# Side-chain recognition between a minibinder and a glycosyltransferase

The target was 4,4'-diaponeurosporenoate glycosyltransferase from Cyanophyceae.

Target sequence: MNQKFPFVSIIIPVYNDSKRLTNCLEKLEFQTYPKDLYEVIVVDNNSEEDIKKIVNQFKQAQITHESRQGSYAARNQGISVAKGNIFGFTDSDCIPNTDWIEKGVEKLLQIPNCGLVAGEVQIFFKNPEQPTVFEIYDRMNFLRQKYYIDNYKFGATANIFTFKNIFEVVGLFNHELKSGGDSEWGKRVFSAGYTQVYADNVLVTHPARYSWEDISKKALRITEGLYRQGKERQSLANFILEILRDLKSPFKEINQVFHNQYSSEFIQKIKLMILVISIKHIRARKKVRLYL

Starting binder sequence: MSLEKLYEKNAKELYKELKKAFKKGAFSKKLAKFLLEAAENKIRIIKELEKKYKKRGGSITKEQAAALNQQATSPKSQGFSAKELLKLAKKD

Structure prediction before any mutation:
């Protein structure tokens, strides 16, 4: 058995994102990992665009389909057709580093009893000299892989490597979750006694969200996902505690706003604070709706 | 839409949703009033910060920034505490 270069399956869900998928697949076509020892599985989640036409341009890539809506349903379909004993996950809007597969596999094999490697997701701004408050918020609050591993025992599926047998032991992603399926799955991996690590040299880059629409959609999906993840009917006391998390003084978030390295102007810090509190308000509104 | 207008829209929608939940009997009148006041207090605090910023013309000292951060995070400026709200939720 070739233990230095095991066969690896890279799984990428896609929905109506053919342009950025092309950029992702270009980087995956020319990895430092031996070409005959990895495959790229693109899972089309009922795109309106012709994803197959894009995927067929790449020798390392193949397509499969998932009719059930949701990125975790799509990832599970990718798992079902994967040939590898090691899986790597990224998203269609991520750009893997040229040595991404090599470094991900190396780290996964290096760590005894490893169930999960979470690689760095480097968020980049459309205009690095003048980022918007939306982009700064996105960088501050999402895809923080080291923070997720250290504090919440999961890695975002934008950049993880794991073994096929982990899914055999703890089960697949919960495809009914609109968001947080990576958190729910990662916690099962942790509870099963596996080691989880963060690796800063296992790198993909991801564009910052730069609109209210994109950020608010993400925040609402996370809120609904957490509500549905492990709770039946919420008690009134728990409902009030959840509302209080959004309506109380956002001291932790204010501290992040005033100490972030991406904004030096006070007016931008005030605008960022307005955005933080606006997001908290839409989360609170969603929690009220879910409680009813 | 400006960030201020976006905030005002989202605050109004939260207010409407809390009123709707009260009319459906989801929580007591006392608890509904408290939650609505907590939501309104954040609107007032943001408007006060916006006025102070506009008055200074986009420039502010390090000491003034620290004072605004303290004001924005003070439990007294919010008009409530988590313990008080938890006590109300347990009674109702």
């Amino acid at each position: 058995m070739n233990q230095k270069f095991p066969f690896v399956s890279i799984i990428i869900p896609v929905y109506n994102d053919s342009k950025r998928l092309t950029n992702c697949l270009e980087k995956l076509e020319f990895q430092t990992y031996p070409k005959d020892l990895y495959e790229v599985i693109v899972v089309d989640n009922n795109s309106e665009e012709d994803i197959k036409k894009i995927v067929n341009q790449f020798k390392q890539a193949q397509i499969t389909h998932e009719s059930r809506q949701g990125s975790y349903a799509a990832r599970n379909q990718g798992i079902s057709v994967a040939k590898g004993n090691i899986f790597g996950f990224t998203d269609s809007d991520c750009i893997p580093n040229t040595d991404w597969i090599e470094k991900g596999v190396e780290k996964l094999l290096q760590i005894p009893n490893c169930g999960l490697v979470a690689g760095e997701v480097q968020i980049f701004f459309k205009n690095p000299e003048q980022p918007t408050v939306f982009e700064i918020y996105d960088r501050m609050n999402f895809l923080r892989q080291k923070y997720y591993i250290d504090n919440y025992k999961f890695g975002a599926t934008a950049n993880i490597f794991t073994f096929k047998n982990i899914f055999e032991v703890v089960g697949l992603f919960n495809h009914e979750l609109k968001s947080g399926g990576d958190s729910e799955w990662g916690k099962r991996v942790f509870s099963a006694g596996y080691t989880q690590v963060y690796a800063d040299n296992v790198l993909v880059t991801h564009p910052a969200r730069y609109s209210w629409e994109d950020i608010s959609k993400k925040a609402l999906r996370i809120t609904e996902g957490l509500y549905r993840q492990g709770k039946e009917r919420q008690s009134l006391a728990n409902f009030i505690l959840e509302i209080l998390r959004d309506l109380k003084s956002p001291f932790k978030e204010i501290n992040q706003v005033f100490h972030n390295q991406y904004s030096s102007e006070f007016i931008q810090k005030i605008k960022l604070m307005i955005l933080v509190i606006s997001i908290k308000h839409i989360r609170a509104r969603k929690k009220v709706r879910l409680y009813l | 839409m400006s960030l201020e207008k976006l905030y005002e829209k989202n605050a109004k929608e939260l207010y409407k949703e809390l009123k709707k939940a009260f009319k459906k009997g989801a929580f007591s009148k006392k608890l509904a009033k408290f939650l609505l006041e907590a939501a309104e207090n954040k609107i007032r605090i943001i408007k006060e910060l916006e006025k102070k910023y506009k008055k200074r013309g986009g420039s502010i000292t390090k000491e003034q920034a620290a004072a605004l951060n303290q004001q924005a995070t003070s439990p007294k400026s919010q008009g409530f505490s988590a313990k008080e709200l938890l006590k109300l939720a347990k009674k109702d």

All structures and outcomes described here were computed from models of the binding interface, not measured.

## Helix 1 and the surrounding contacts

The first variant introduced L14G/K42R/A89E into the starting binder, the initial reference. Binder Leu14 had rested against target His281, Ala284 and Arg285, and Ala89 against target Ala237 and Ile240. Binder Lys42 had touched target Leu247, Ile277 and His281 and hydrogen-bonded to the Lys248 backbone. The variant was predicted to bind worse and could not be placed reliably. Glycine may have removed useful packing, while glutamate brought charge to a nonpolar patch.

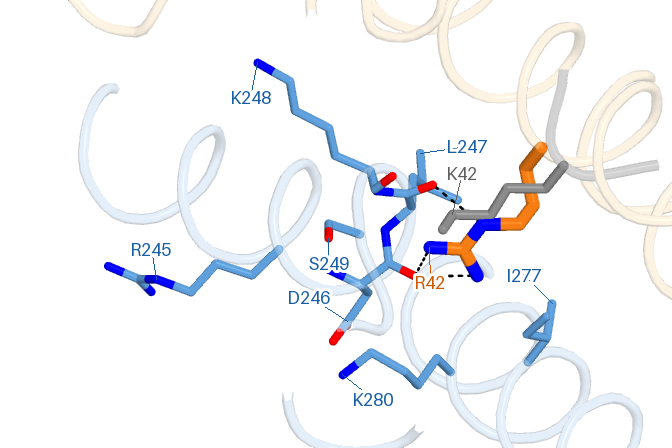
K42R beside target Leu247, Lys248 and Ile277, with the old side chain gray, the new one orange and target residues blue. Throughout, dashed lines are the polar contacts of just the one model drawn; a bond that most other predictions lack is treated as absent in the text.

In E4D/E13D/A39S, binder Glu4 had contacted target Ile274, Glu13 had formed a salt bridge with target Arg285, and Ala39 had grazed target His281. Predicted binding was worse, with no dependable arrangement of the complex. Aspartate keeps glutamate's charge but is one methylene shorter, so it may have reached the arginine less easily.

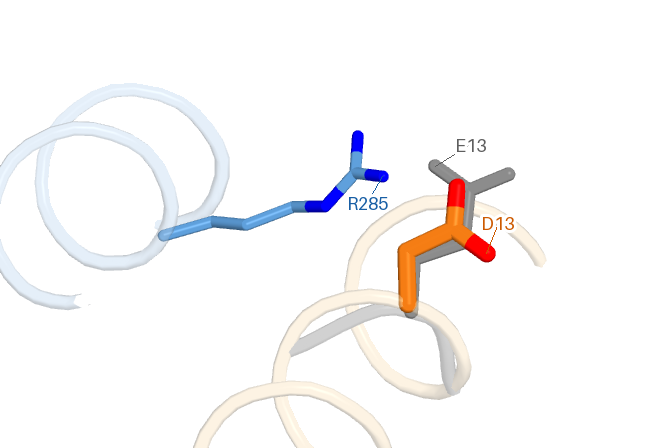
E13D shown with target Arg285.

E17R/A89L/D92E replaced binder Glu17, which had lain against target Arg285 and Val288 and formed a salt bridge with Arg289. Binder Ala89 had met target Ala237 and Ile240, and Asp92 had brushed target Leu236. This variant was predicted to bind worse, and its position was uncertain. A positive charge facing target arginines was a plausible cause.

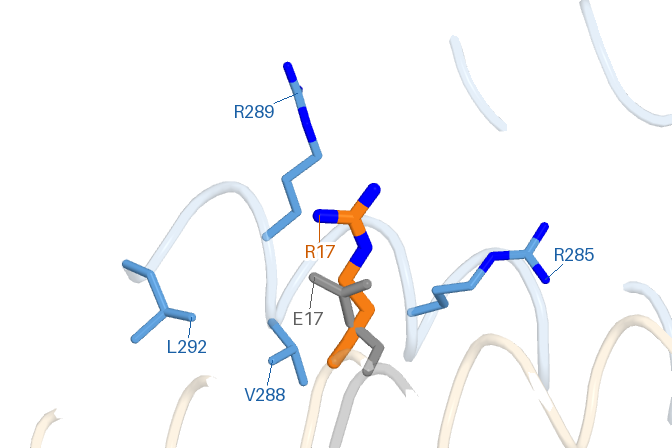
E17R with target Arg285, Val288, Arg289 and Leu292.

E13K/L14E/F80I changed the binder's Glu13 and Leu14, both in contact with target Arg285, and its loop residue Phe80, which had no consistent partner. The prediction was for worse binding, without a trustworthy pose. Lysine could not keep the salt bridge, and glutamate probably suited the patch around target Ala284 less well than leucine.

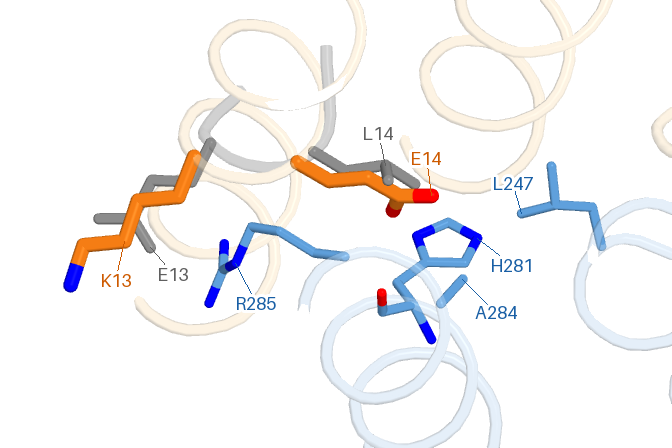
L14E and E13K with target His281, Ala284 and Arg285.

N10F/L14N/K42G enlarged binder Asn10, which had touched target Trp212 and Ile282, made Leu14 polar opposite target Ala284, and removed the Lys42 side chain from beside target Leu247. It was predicted to bind worse. No reliable contacts emerged, so crowding at position 10 and lost packing at the other sites remained only possibilities.

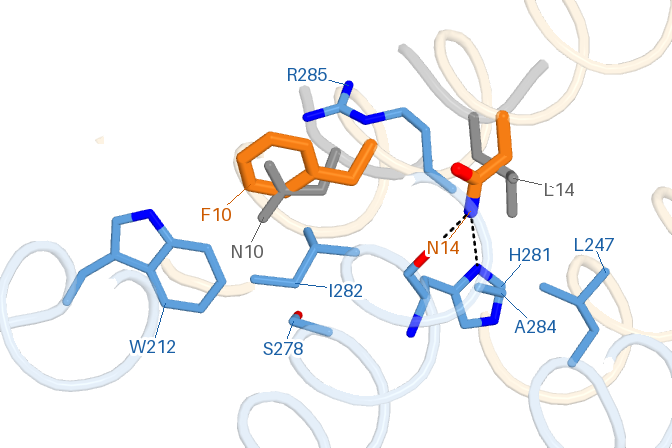
L14N and N10F with target Trp212, His281, Ile282 and Ala284.

## Around target Phe239, Trp212 and Ile274

Before F27W/A65Y/Q78A, the binder's loop residue Phe27 had leaned on target Phe239, Ala65 had just reached target Phe258, and Gln78 had met target Ser249. Binding was predicted to be worse, and the model gave no convincing placement. The larger rings may have needed more room than these sites offered.

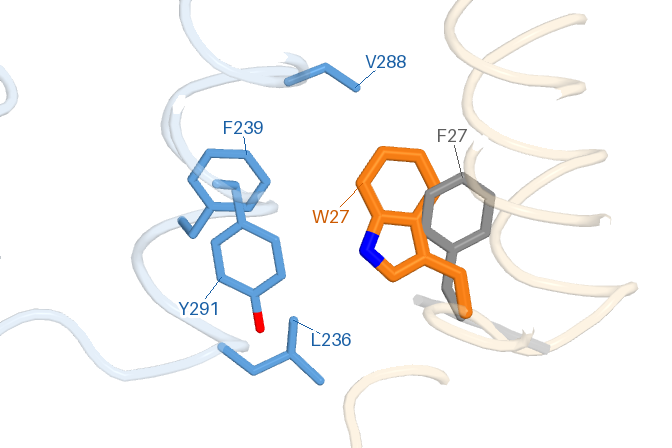
F27W with target Leu236, Phe239, Val288 and Tyr291.

L6Q/E17R/N69Y altered binder Leu6, which had lain against target Trp212, Glu17, the partner of target Arg289, and Asn69, which had touched target Ile254. The variant was predicted to bind worse, with its orientation unresolved. This again fitted repulsion at position 17, although E17R was never tested alone.

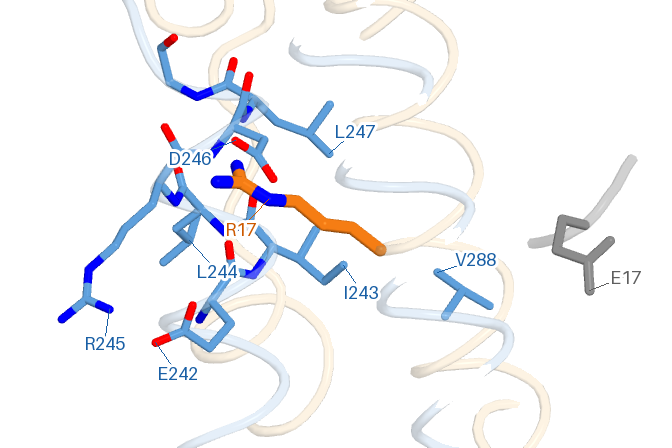
E17R, with the variant overlaid on the reference pose, shown with target Arg245, Asp246, Leu247 and Val288.

In L3R/Y7R/A82P, binder Leu3 had contacted target Val133, Phe134 and Lys271, and Tyr7 had covered target Ile274, Ile277 and His281. Binder Ala82 had skimmed target Leu244. Worse binding was predicted, no clear pose emerged, and the starting design remained the reference. Arginines probably matched this largely nonpolar surface poorly, and proline may have disturbed helix 5.

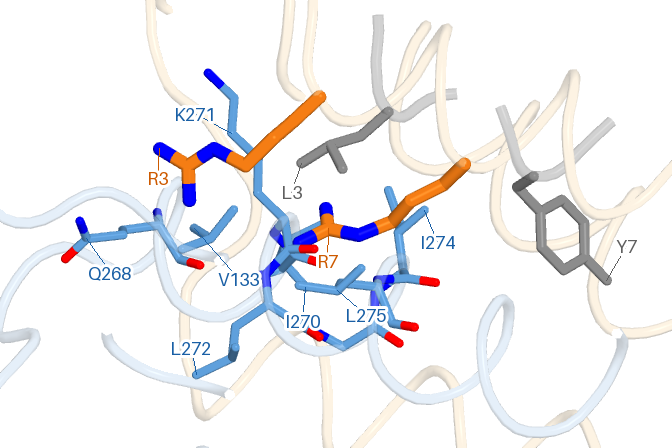
L3R and Y7R, with the variant overlaid on the reference pose, shown with target Val133, Lys271 and Ile274.

## The target backbone near Lys248 and its flanks

K42Q/K62L/Q70K exchanged the binder lysine that had hydrogen-bonded to the backbone of target Lys248, along with two helix 3 residues lacking regular target contacts. The variant was predicted to bind far better and became the reference.

Binder Gln42 hydrogen-bonded to the backbone of target Asp246, Leu247 and Lys248 and also to His281, while still touching Leu247 and Ile277. Binder Leu62 reached target Phe258 and His259, whereas Lys70 found no lasting partner. Elsewhere, binder Ile45 gained contact with target Pro250, and Tyr7 lost target Ile277 and His281. Glutamine can both donate and accept hydrogen bonds, which may have suited this site better than lysine or arginine, whose side chains only donate. The new leucine packing could also have contributed, and the two effects could not be separated.

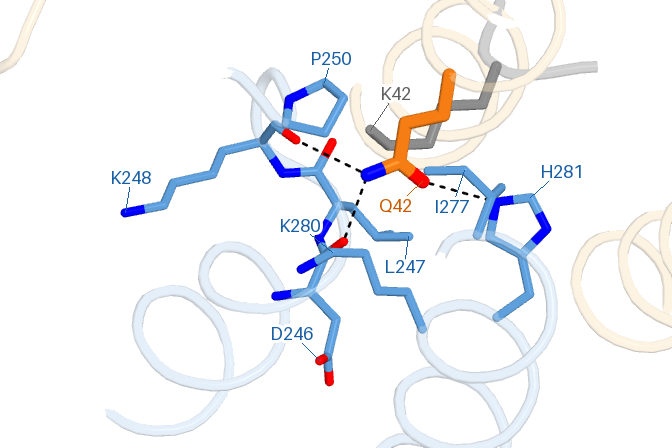
K42Q with target Asp246, Leu247, Lys248 and His281.

The single mutation L88I changed a helix 5 residue that had only brushed target Leu236. Predicted binding was better, and the mutation was carried forward. Binder Ile88 made no persistent target contact. Elsewhere, binder Leu3 regained target Val133, Tyr7 traded target Ile274 for Ile277 and His281, and Phe34 lost target Leu244. These scattered shifts did not clearly explain the gain.

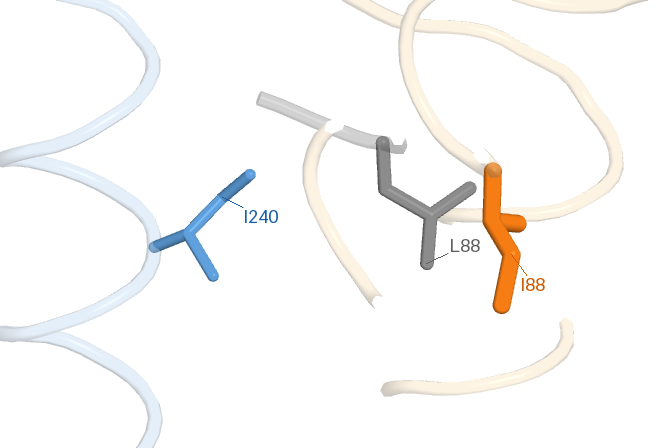
L88I shown with target Ile240.

L3I/N10Y/Q42K reshaped binder Leu3 beside target Val133, Phe134 and Lys271, and enlarged Asn10 beside target Trp212 and Ile282. It also restored lysine where Gln42 had bonded to the target backbone and His281. The variant was predicted to bind far worse and had no credible pose. Loss of the glutamine's hydrogen bonds was a likely contributor, though either helix 1 mutation could have added to the cost.

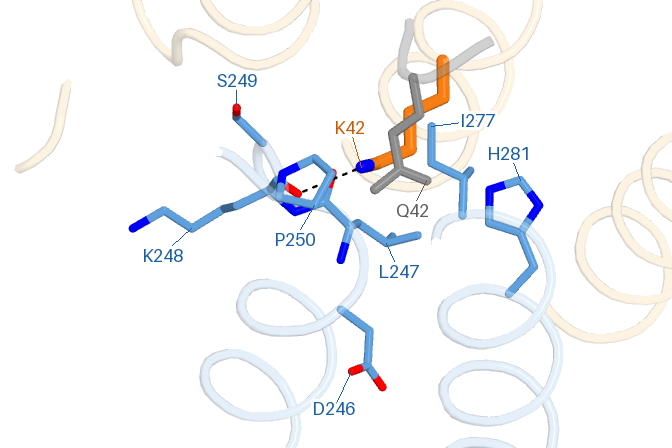
Q42K with target Asp246, Leu247, Lys248 and His281.

In L6F/F27L/A82R, binder Leu6 had touched target Trp212, Phe27 had met target Phe239, and Ala82 had grazed target Leu241. The combination was predicted to bind worse. Binder Phe6 kept target Trp212 and added Ser278, while Leu27 and Arg82 retained their predecessors' partners. However, binder Leu3 shifted from target Val133 and Phe134 to Ile274, and Tyr7 from target Ile277 to Ile274. The larger ring may have nudged the start of helix 1 out of place.

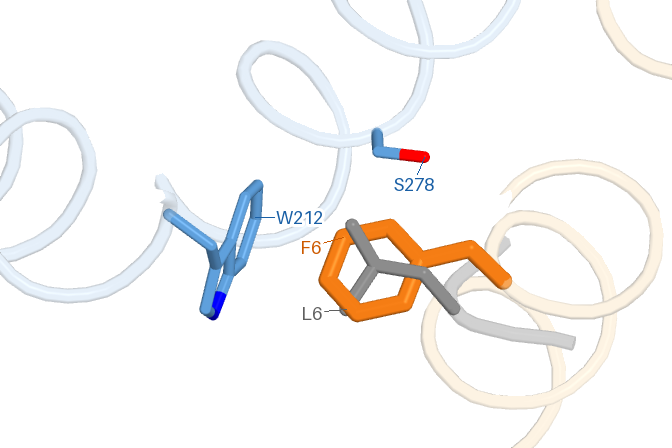
L6F with target Trp212 and Ser278.

## The nonpolar surface from target Phe239 to Ile254

L35V shortened a helix 2 leucine that had nestled against target Ile243 and Leu247. Predicted binding was far worse, and the binder could no longer be positioned with confidence. Here the loss belonged to one mutation. Valine is also hydrophobic, but its shorter reach probably left a gap, and its branching next to the backbone is less favorable in a helix.

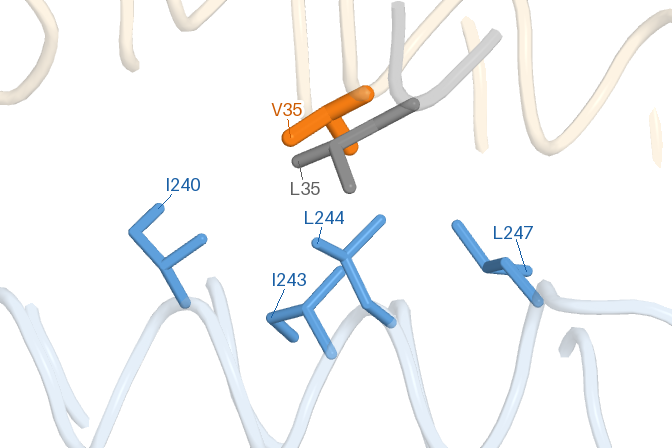
L35V with target Ile240, Ile243, Leu244 and Leu247.

Y7L/I43V/N69V replaced binder Tyr7, then against target Ile277 and His281, Ile43, also against target Ile277, and Asn69, in marginal contact with target Phe251 and Ile254. Predicted to bind better, this variant became the reference. Binder Val69 settled against target Pro250, Phe251 and Ile254, Leu7 kept target Ile277, and Val43 only skimmed target His281. Binder Phe27 also gained target Tyr291, although Lys20 came near the like-charged target Arg289. A compact nonpolar residue at 69 plausibly fitted better than asparagine or the earlier tyrosine, but its effect was not isolated.

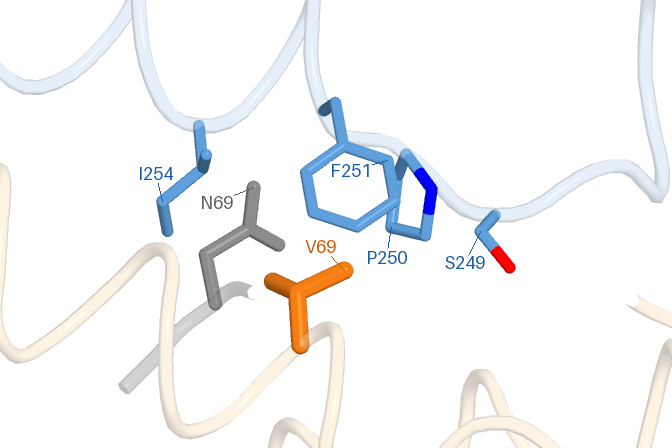
N69V with target Ser249, Pro250, Phe251 and Ile254.

L31F put an aromatic ring where binder Leu31 had contacted target Ile240. Predicted binding was about the same, so the reference kept leucine. Binder Phe31 touched target Phe239 as well as Ile240, suggesting that the site had room for a ring but gained little from it.

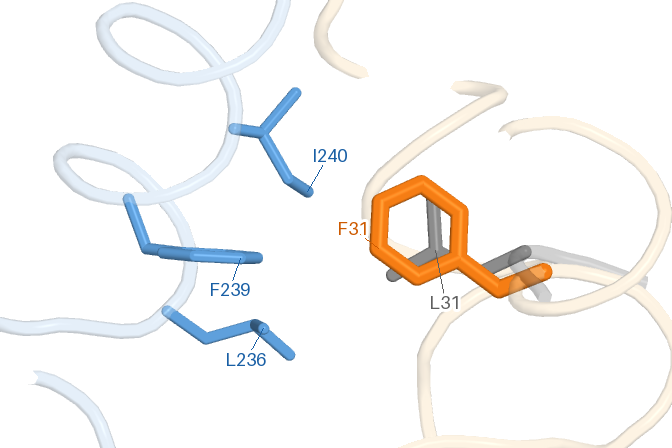
L31F with target Leu236, Phe239 and Ile240.

In L14M/F27W/K70H, binder Leu14 had lain against target His281, Ala284 and Arg285, and Phe27 against target Phe239, Val288 and Tyr291. Binder Lys70 had by then reached target Phe251. The variant was predicted to bind far worse, with no secure placement. Every variant altering Leu14 or Phe27 had fared worse, which suggested shape-sensitive sites, though other mutations were always present.

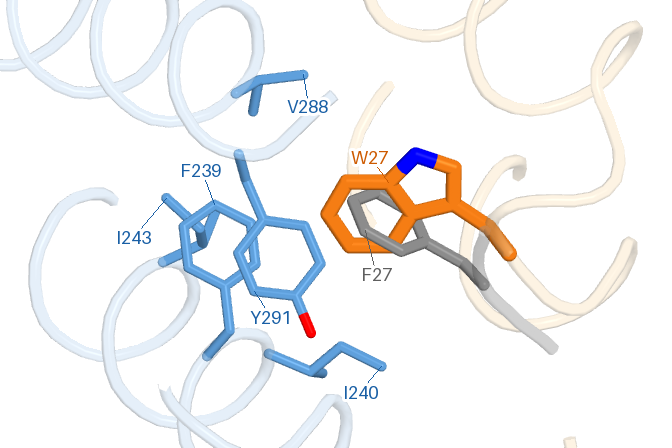
F27W with target Phe239, Ile243, Val288 and Tyr291.

## The interface as a whole

The best design carried Y7L/K42Q/I43V/K62L/N69V/Q70K/L88I. It had a confidently modelled interface and was predicted to bind far better than the starting design.

Its sequence was: MSLEKLLEKNAKELYKELKKAFKKGAFSKKLAKFLLEAAENQVRIIKELEKKYKKRGGSITLEQAAALVKQATSPKSQGFSAKELLKIAKKD

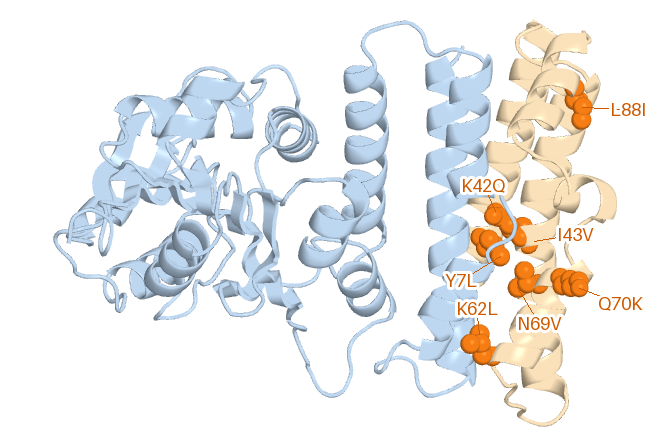
The whole final complex, with the target pale blue, the binder pale orange and side chains that differ from the start as orange spheres.

The predictions favored a broad hydrophobic face with a few well-placed polar groups. The clearest case for a particular side chain was binder Leu35, against target Ile243 and Leu247. Evidence from combined mutations favored glutamine at binder position 42 for the target backbone and His281, leucine at 62 beside target Phe258, and valine at 69 beside target Phe251 and Ile254. It also supported keeping the binder's leucines at 3, 6, 7 and 14, its Asn10 and Phe27, and its glutamates at 13 and 17 opposite target Arg285 and Arg289.

The predictions disfavored shortening Leu35 to valine. Less directly, they argued against positive charge at binder positions 13, 17 and 42, polar or charged replacements for the helix 1 leucines, and added aromatic bulk at 6, 10, 27 and 69.